Researcher: The target is an addiction module antitoxin from Mycobacteriaceae: MARVQLTDDAKDDIRGLDGSVRTRVLKDLKKLEVSPSQRGDPLGSRNSGNLTGLRKLYVGPNKGYRAVFAAEGDDLAVVMVVAARADAECYEMAVARLTLMSDQNQQSEMVGLLRSIMGH

The starting binder is an antibody Fv: VH: QITLKESGPTLVKPTQTLTLTCTFSGFSLSTFMVQVSWIRQPPGKALEWLALIRQRNKNFNNPSLKSRLTVTKDTSKNQVVLTMTNMDPVDTATYYCARTVSVRVFEYWGQGTLVTVSS VL: DIQMTQSPSSLSTSVGDRVTITCRASQGLDMFLAWYQQKPGKAPKLLIYEVTKLFSGVASRFSGSGSGTDFTFTISSLQPEDVATYFCQQDLSIPLTFGQGTKLEIK

Computed backbone of the complex, before any changes:
């Protein structure tokens, strides 16, 4: 089973949800423990074309929310953003968060995975 | 090796301002996802979170003490400073600084410094 | 503010016994709960975060469980070095709040 990790920004997104929505979102994110590289859909983006390997999963009540994540095989899933499905800036938010992380000299496996998504 | 250490006065008179410095090594506030908090513990009582300071986002202060607390940083010196005004005997406590990795869970703590507020 | 209430306030038991401490929150915490150990005169030490996750270097006899507002900390087989005060912490909302603690002693 894969480890599912949340960035601090993703945890803050989740903290901002109403309690019943938050609980359902977290339950749905557990699906990433199984074959995360095959869950959801690739993140399509006209304005973030150098991002590869980001994926999205619809979560929460009535699938009203979107989780943006990266997967490393069946071992690791890292959730970067949780936002309302109608939020058009979800992809831009993921790019901004990833760009800031990739500029830091970090040694965690999470940062290593996120840097590889930037295309090195 | 990650370390944190609190320094400052151990005896303060009522109404005076307390200033404590947390000096740390083995990390900096610019390290990814790292944050530093001030937490206090009155003798025999529960821990009370005071403030959280970080490099890129706005600090958070405990609302019950907000008007009395100022937290500042000097990233080049690896220091975080707590200033607390109008001290009272009920503020007698051991004051800790602590580091978090996951925003608000404290994995590394300083040894603590006991501050007694007394005439 | 989220109130954290621990039970029992103190506990005396024998080496090798299973120890259970509970923590109740005034609202649901989801994944945002941690457990600490504090020995007299020392700073707290993180044991468990995100309800069930063991912090690095922490012995496997420590475990956490629970959901909603009710959480449990367990020592599967008490060791002499586990004499300490244990407390929970929520990290869902500001201000961060701690339980009042459970003092664990050996008979």
């Amino acid at each position: 089973m894969a480890r599912v990790q949340l960035t601090d920004d993703a945890k803050d997104d989740i903290r901002g949800l109403d309690g019943s929505v938050r609980t359902r979102v977290l339950k749905d994110l557990k699906k990433l423990e199984v074959s995360p590289s095959q869950r959801g859909d690739p993140l399509g983006s006209r304005n973030s074309g150098n991002l590869t390997g980001l994926r999205k999963l619809y979560v929460g009540p009535n699938k009203g929310y979107r989780a943006v994540f990266a997967a490393e095989g069946d071992d690791l899933a890292v959730v970067m953003v949780v936002a309302a499905r109608a939020d058009a800036e979800c992809y831009e938010m993921a790019v901004a968060r990833l760009t800031l992380m990739s500029d830091q000299n970090q040694q965690s496996e999470m940062v290593g995975l996120l840097r590889s998504i930037m295309g090195h | 090796q990650i370390t944190l250490k609190e320094s400052g006065p151990t005896l303060v008179k009522p109404t005076q301002t307390l200033t404590l410095t947390c000096t740390f090594s083995g990390f900096s506030l610019s390290t990814f996802m790292v944050q530093v908090s001030w937490i206090r513990q009155p003798p025999g009582k529960a821990l009370e979170w005071l403030a959280l300071i970080r490099q890129r986002n706005k600090n958070f202060n405990n609302p019950s003490l907000k008007s009395r607390l100022t937290v500042t940083k000097d990233t080049s010196k690896n220091q975080v400073v707590l200033t607390m005004t109008n001290m009272d005997p009920v503020d007698t406590a051991t004051y800790y600084c602590a580091r978090t990795v996951s925003v608000r869970v404290f994995e590394y703590w300083g040894q603590g410094t006991l501050v007694t507020v007394s005439s | 503010d989220i109130q954290m209430t621990q039970s029992p306030s103190s506990l005396s038991t024998s080496v090798g016994d299973r120890v259970t401490i509970t923590c109740r929150a005034s609202q649901g915490l989801d994944m945002f709960l941690a457990w600490y150990q504090q020995k007299p005169g020392k700073a707290p030490k993180l044991l468990i975060y995100e309800v069930t996750k063991l912090f690095s270097g922490v012995a496997s006899r420590f475990s956490g469980s629970g959901s909603g507002t009710d959480f449990t900390f367990t020592i599967s087989s008490l060791q002499p070095e586990d004499v300490a005060t244990y407390f929970c912490q929520q990290d869902l909302s500001i201000p961060l709040t701690f339980g009042q603690g459970t003092k664990l002693e050996i008979k």

How does it sit on the target?

Modeller: The structures are computed, so every effect on binding is a prediction too. Numbering is sequential along each chain and follows no antibody scheme.

Light-chain Asp30, Glu50 and Asp91 form salt bridges with target Arg22, Lys11 and Arg15, respectively, while light-chain Met31, Phe32 and Leu92 pack alongside. Heavy-chain Arg104 pairs with target Asp12, heavy-chain Met33 and Val103 rest against target Asp8, and heavy-chain Phe32 meets target Met101, Gln106 and Val111.

Researcher: What does light-chain L92E do in CDR-L3?

Modeller: It brings a large predicted loss. The leucine lies against target Arg15 and Arg22, and with glutamate the model finds no reliable pose. An acid might seem to suit two arginines, but nearby opposite charges do not guarantee a useful salt bridge.

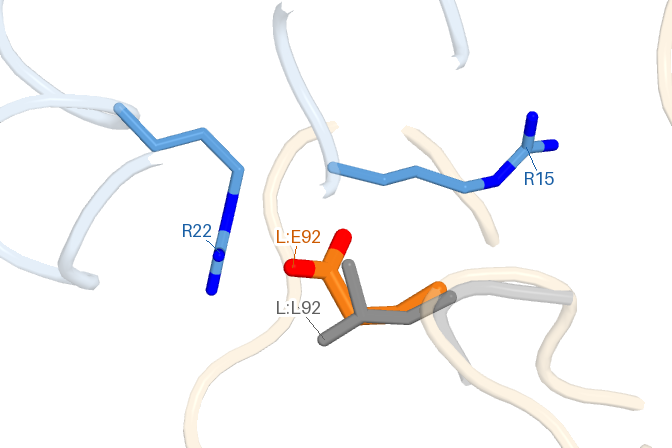
Light-chain L92E is laid onto the earlier pose, with the old side chain gray, the new one orange, and target Arg15 and Arg22 blue. Only one of the repeated predictions is pictured each time, with dashes for its possible hydrogen bonds; a bond that most other predictions lack is treated as absent in the text.

Researcher: And light-chain F32Y, in CDR-L1?

Modeller: The calculation strongly disfavors it. Phenylalanine packs against target Ile14 and Arg15, whereas the tyrosine design cannot be placed with confidence. The site may lack room or a hydrogen-bond partner for the added hydroxyl.

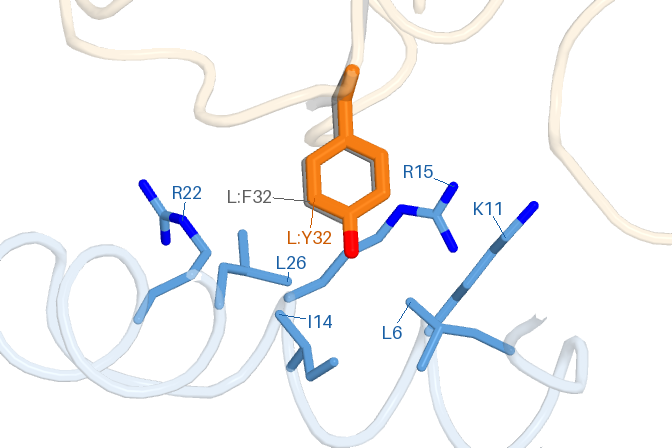
Light-chain F32Y is overlaid on the earlier pose near target Lys11, Ile14 and Arg15.

Researcher: What about light-chain D30E, in the same loop?

Modeller: That design is far less likely to bind, by the model. Aspartate pairs with target Arg22, hydrogen-bonds to Thr23 and touches Leu26. Glutamate keeps the charge but yields no dependable pose, suggesting that side-chain length matters here.

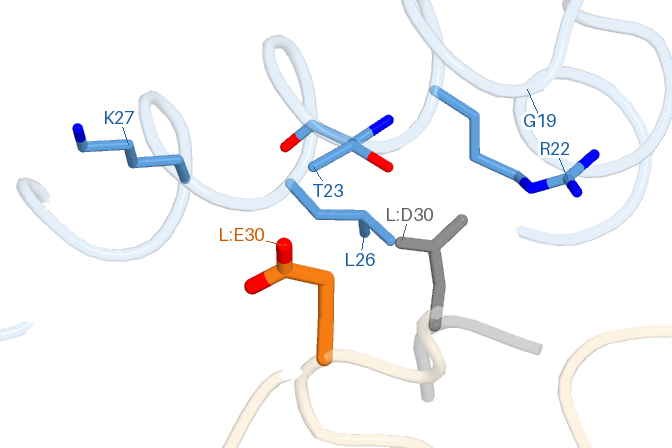
Light-chain D30E is shown with target Arg22, Thr23 and Leu26.

Researcher: How does heavy-chain V103S fare in CDR-H3?

Modeller: It gives a large predicted gain and becomes the current lead. Valine packs against target Asp8, while serine only grazes Asp8 and Arg15. Elsewhere, heavy-chain Arg54 gains a salt bridge to target Asp12, and heavy-chain Phe32 loses contact with target Met101. A small polar residue probably suits these charged surroundings better than a branched hydrophobic one.

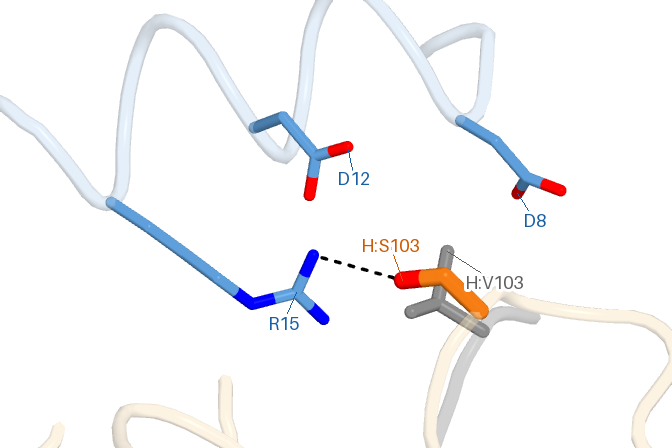
Heavy-chain V103S is shown with target Asp8, Asp12 and Arg15.

Researcher: On that background, what does light-chain F32G do?

Modeller: It is heavily disfavored by the calculation. In the current lead, the ring contacts target Lys11, Ile14 and Arg15; with glycine, no convincing pose emerges. Together with the tyrosine result, this suggests a close fit for phenylalanine.

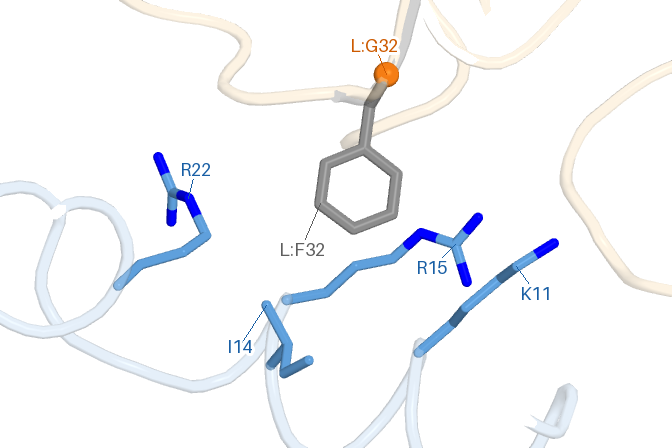
Light-chain F32G is overlaid on the earlier pose beside target Lys11, Ile14 and Arg15.

Researcher: And heavy-chain M33E, in CDR-H1?

Modeller: This design is more likely to bind, by the model, and becomes the current lead. Glutamate keeps methionine's packing against target Asp8, but puts negative charge near Asp8 and Asp9, so its own contacts do not explain the gain. A new salt bridge between heavy-chain Arg56 and target Asp9 may compensate.

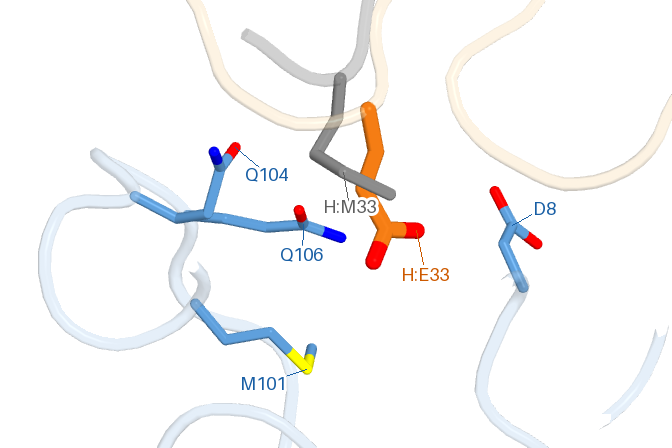
Heavy-chain M33E appears with target Asp8, Met101, Gln104 and Gln106.

Researcher: What about heavy-chain Q35G+R56N, spanning CDR-H1 and CDR-H2?

Modeller: The pair is favored by the calculation, and both join the current lead. Gln35 only brushes target Asp8, and glycine makes no lasting contact. Asn56 gives up arginine's salt bridge to target Asp9 and its packing against Leu100, merely skimming Asp9.

Nearby, heavy-chain Ser30 gains a backbone hydrogen bond with target Ser102, and heavy-chain Phe32 trades target Leu100 for Leu114. Heavy-chain Glu33 reaches target Thr7 and no longer sits near the like charge of Asp9. The smaller residues may let CDR-H1 settle differently, though neither substitution can be credited alone.

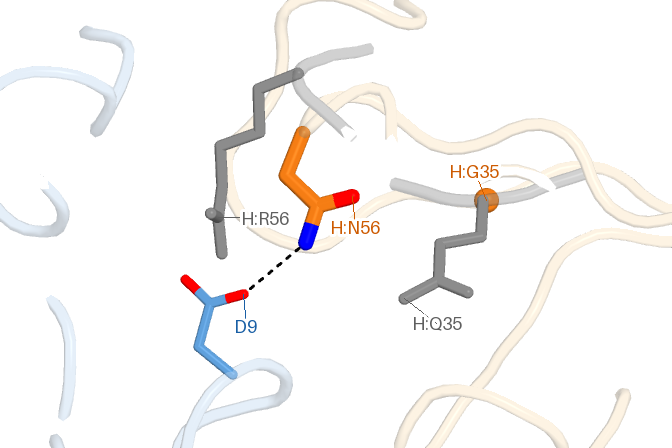
Heavy-chain Q35G+R56N is shown with target Asp9, the old binder laid onto the new pose.

Researcher: What does heavy-chain N59K do in CDR-H2?

Modeller: Predicted binding is about the same, so the current lead stays. Neither side chain holds a steady contact with the target. Heavy-chain Arg54 comes near the like charge of target Arg15, with no evident cost.

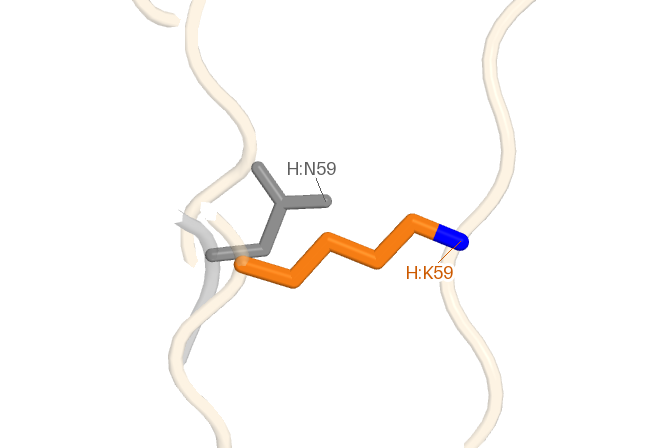
Heavy-chain N59K is shown with no target residue close enough to draw.

Researcher: And light-chain D30L+D91W?

Modeller: The predicted loss is large. The aspartates form salt bridges with target Arg22 and Arg15, and their hydrophobic replacements leave the model without a trustworthy pose. Lost charge pairing and added bulk are plausible causes, but the two substitutions cannot be separated.

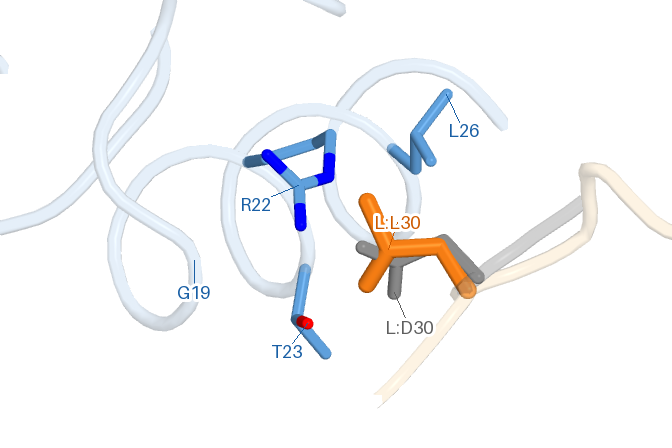
Light-chain D30L is overlaid on the earlier pose near target Arg22, Thr23 and Leu26.

Researcher: How does light-chain M31F fare in CDR-L1?

Modeller: The calculation shows little change, and methionine stays. Both residues lie against target Leu6 and Leu26, so this hydrophobic patch appears to accept either a flexible chain or a ring.

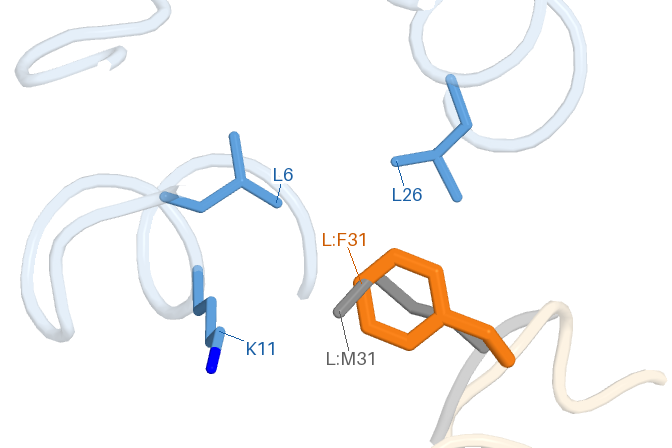
Light-chain M31F appears with target Leu6, Lys11 and Leu26.

Researcher: What about light-chain M31L+L92G?

Modeller: That design is less likely to bind, by the model. Leu31 keeps contact with target Leu26 but loses Leu6. Gly92 gives up leucine's packing against target Arg15 and Arg22, only grazing Arg15, while light-chain Gly28 gains a backbone hydrogen bond with target Arg22. Reduced packing at either position could explain the loss.

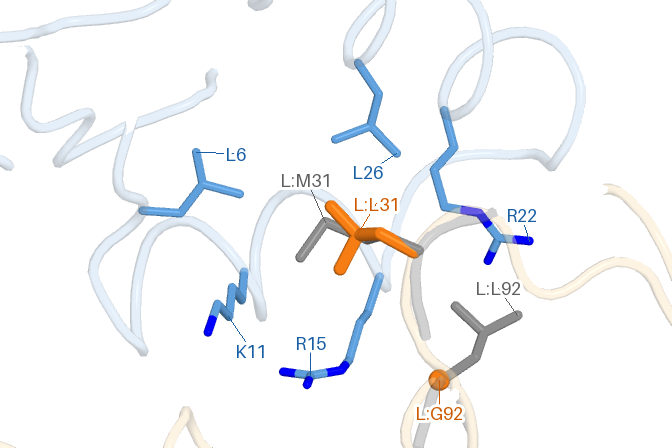
Light-chain M31L+L92G is shown with target Leu6, Arg15, Arg22 and Leu26.

Researcher: And heavy-chain E107G + light-chain L92G?

Modeller: It is roughly level with the current lead in the calculation and is not carried forward. Heavy-chain position 107, in CDR-H3, has no persistent target contact either way. Light-chain Gly92 again sheds packing, and the Gly28 hydrogen bond reappears. This points toward M31L as the cost in the previous design, although L92G is never tested alone.

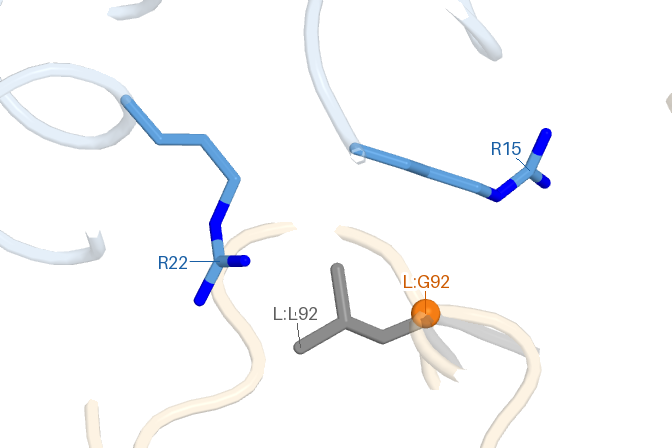
Light-chain L92G appears beside target Arg15 and Arg22.

Researcher: What does light-chain D91N+L92F do?

Modeller: It is strongly disfavored by the calculation. Asn91 keeps the backbone hydrogen bond with target Arg15 but loses the salt bridge. Phe92 still packs against target Arg15 and Arg22 and adds a backbone hydrogen bond with Arg15. Farther away, heavy-chain Ser30 and Arg54 lose their bonds to target Ser102 and Asp12. The missing charge is a plausible cause, but the larger ring may also shift the interface.

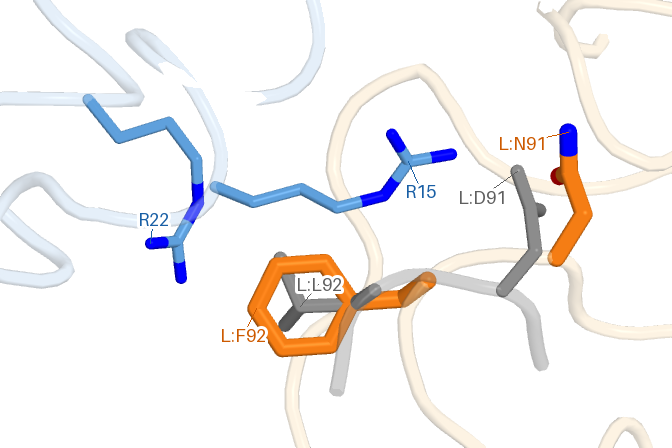
Light-chain D91N+L92F is shown with target Arg15 and Arg22.

Researcher: And heavy-chain S28E, in CDR-H1?

Modeller: The prediction is essentially unchanged, and serine stays. Neither residue engages the target steadily. Heavy-chain Phe32 loses contact with target Leu114 without an apparent penalty.

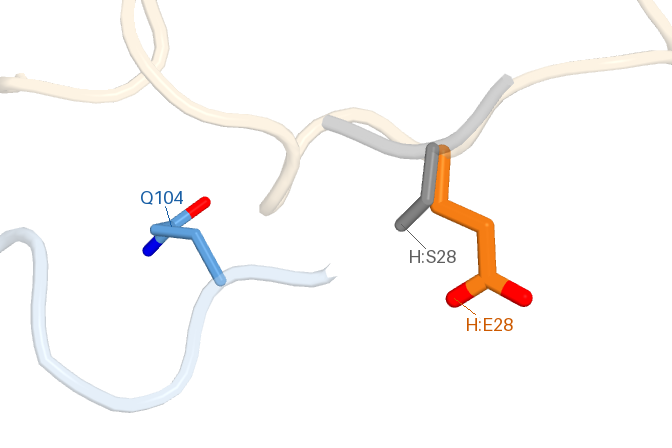
Heavy-chain S28E appears with target Gln104.

Researcher: Which design comes out best overall?

Modeller: The one carrying heavy-chain M33E+Q35G+R56N+V103S, which the model finds far more likely to bind than the start: VH: QITLKESGPTLVKPTQTLTLTCTFSGFSLSTFEVGVSWIRQPPGKALEWLALIRQNNKNFNNPSLKSRLTVTKDTSKNQVVLTMTNMDPVDTATYYCARTVSSRVFEYWGQGTLVTVSS VL: DIQMTQSPSSLSTSVGDRVTITCRASQGLDMFLAWYQQKPGKAPKLLIYEVTKLFSGVASRFSGSGSGTDFTFTISSLQPEDVATYFCQQDLSIPLTFGQGTKLEIK

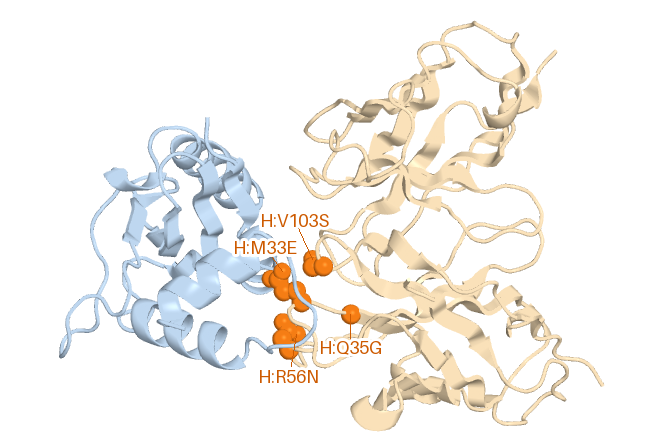
The whole complex shows the target in pale blue and the binder in pale orange, with side chains that differ from the start as orange spheres.

Researcher: What does this target want from a binder?

Modeller: The predictions favor light-chain aspartates at 30 and 91, facing target Arg22 and Arg15, and light-chain Phe32 against target Ile14 and Arg15. Light-chain position 31 takes methionine or phenylalanine, reaching both target Leu6 and Leu26, and leucine suits position 92. Light-chain Glu50 pairs with target Lys11, though no design varies it.

On the heavy-chain side, the calculation favors a small polar serine at 103, which in the best design hydrogen-bonds to target Arg15. It also favors Glu33 and the combination of Gly35 and Asn56. Heavy-chain Arg54 and Arg104 pair with target Asp12, heavy-chain Lys58 with target Asp9, and heavy-chain Phe32 covers target Met101, Val111 and Leu114, but alternatives there are untested.

The predictions argue against lengthening light-chain Asp30, putting tyrosine or glycine at light-chain 32, placing glutamate at light-chain 92, or using combinations that remove the charge of light-chain Asp91. Adding charge at heavy-chain 28 or 59, which lack steady target contacts, brings no predicted benefit.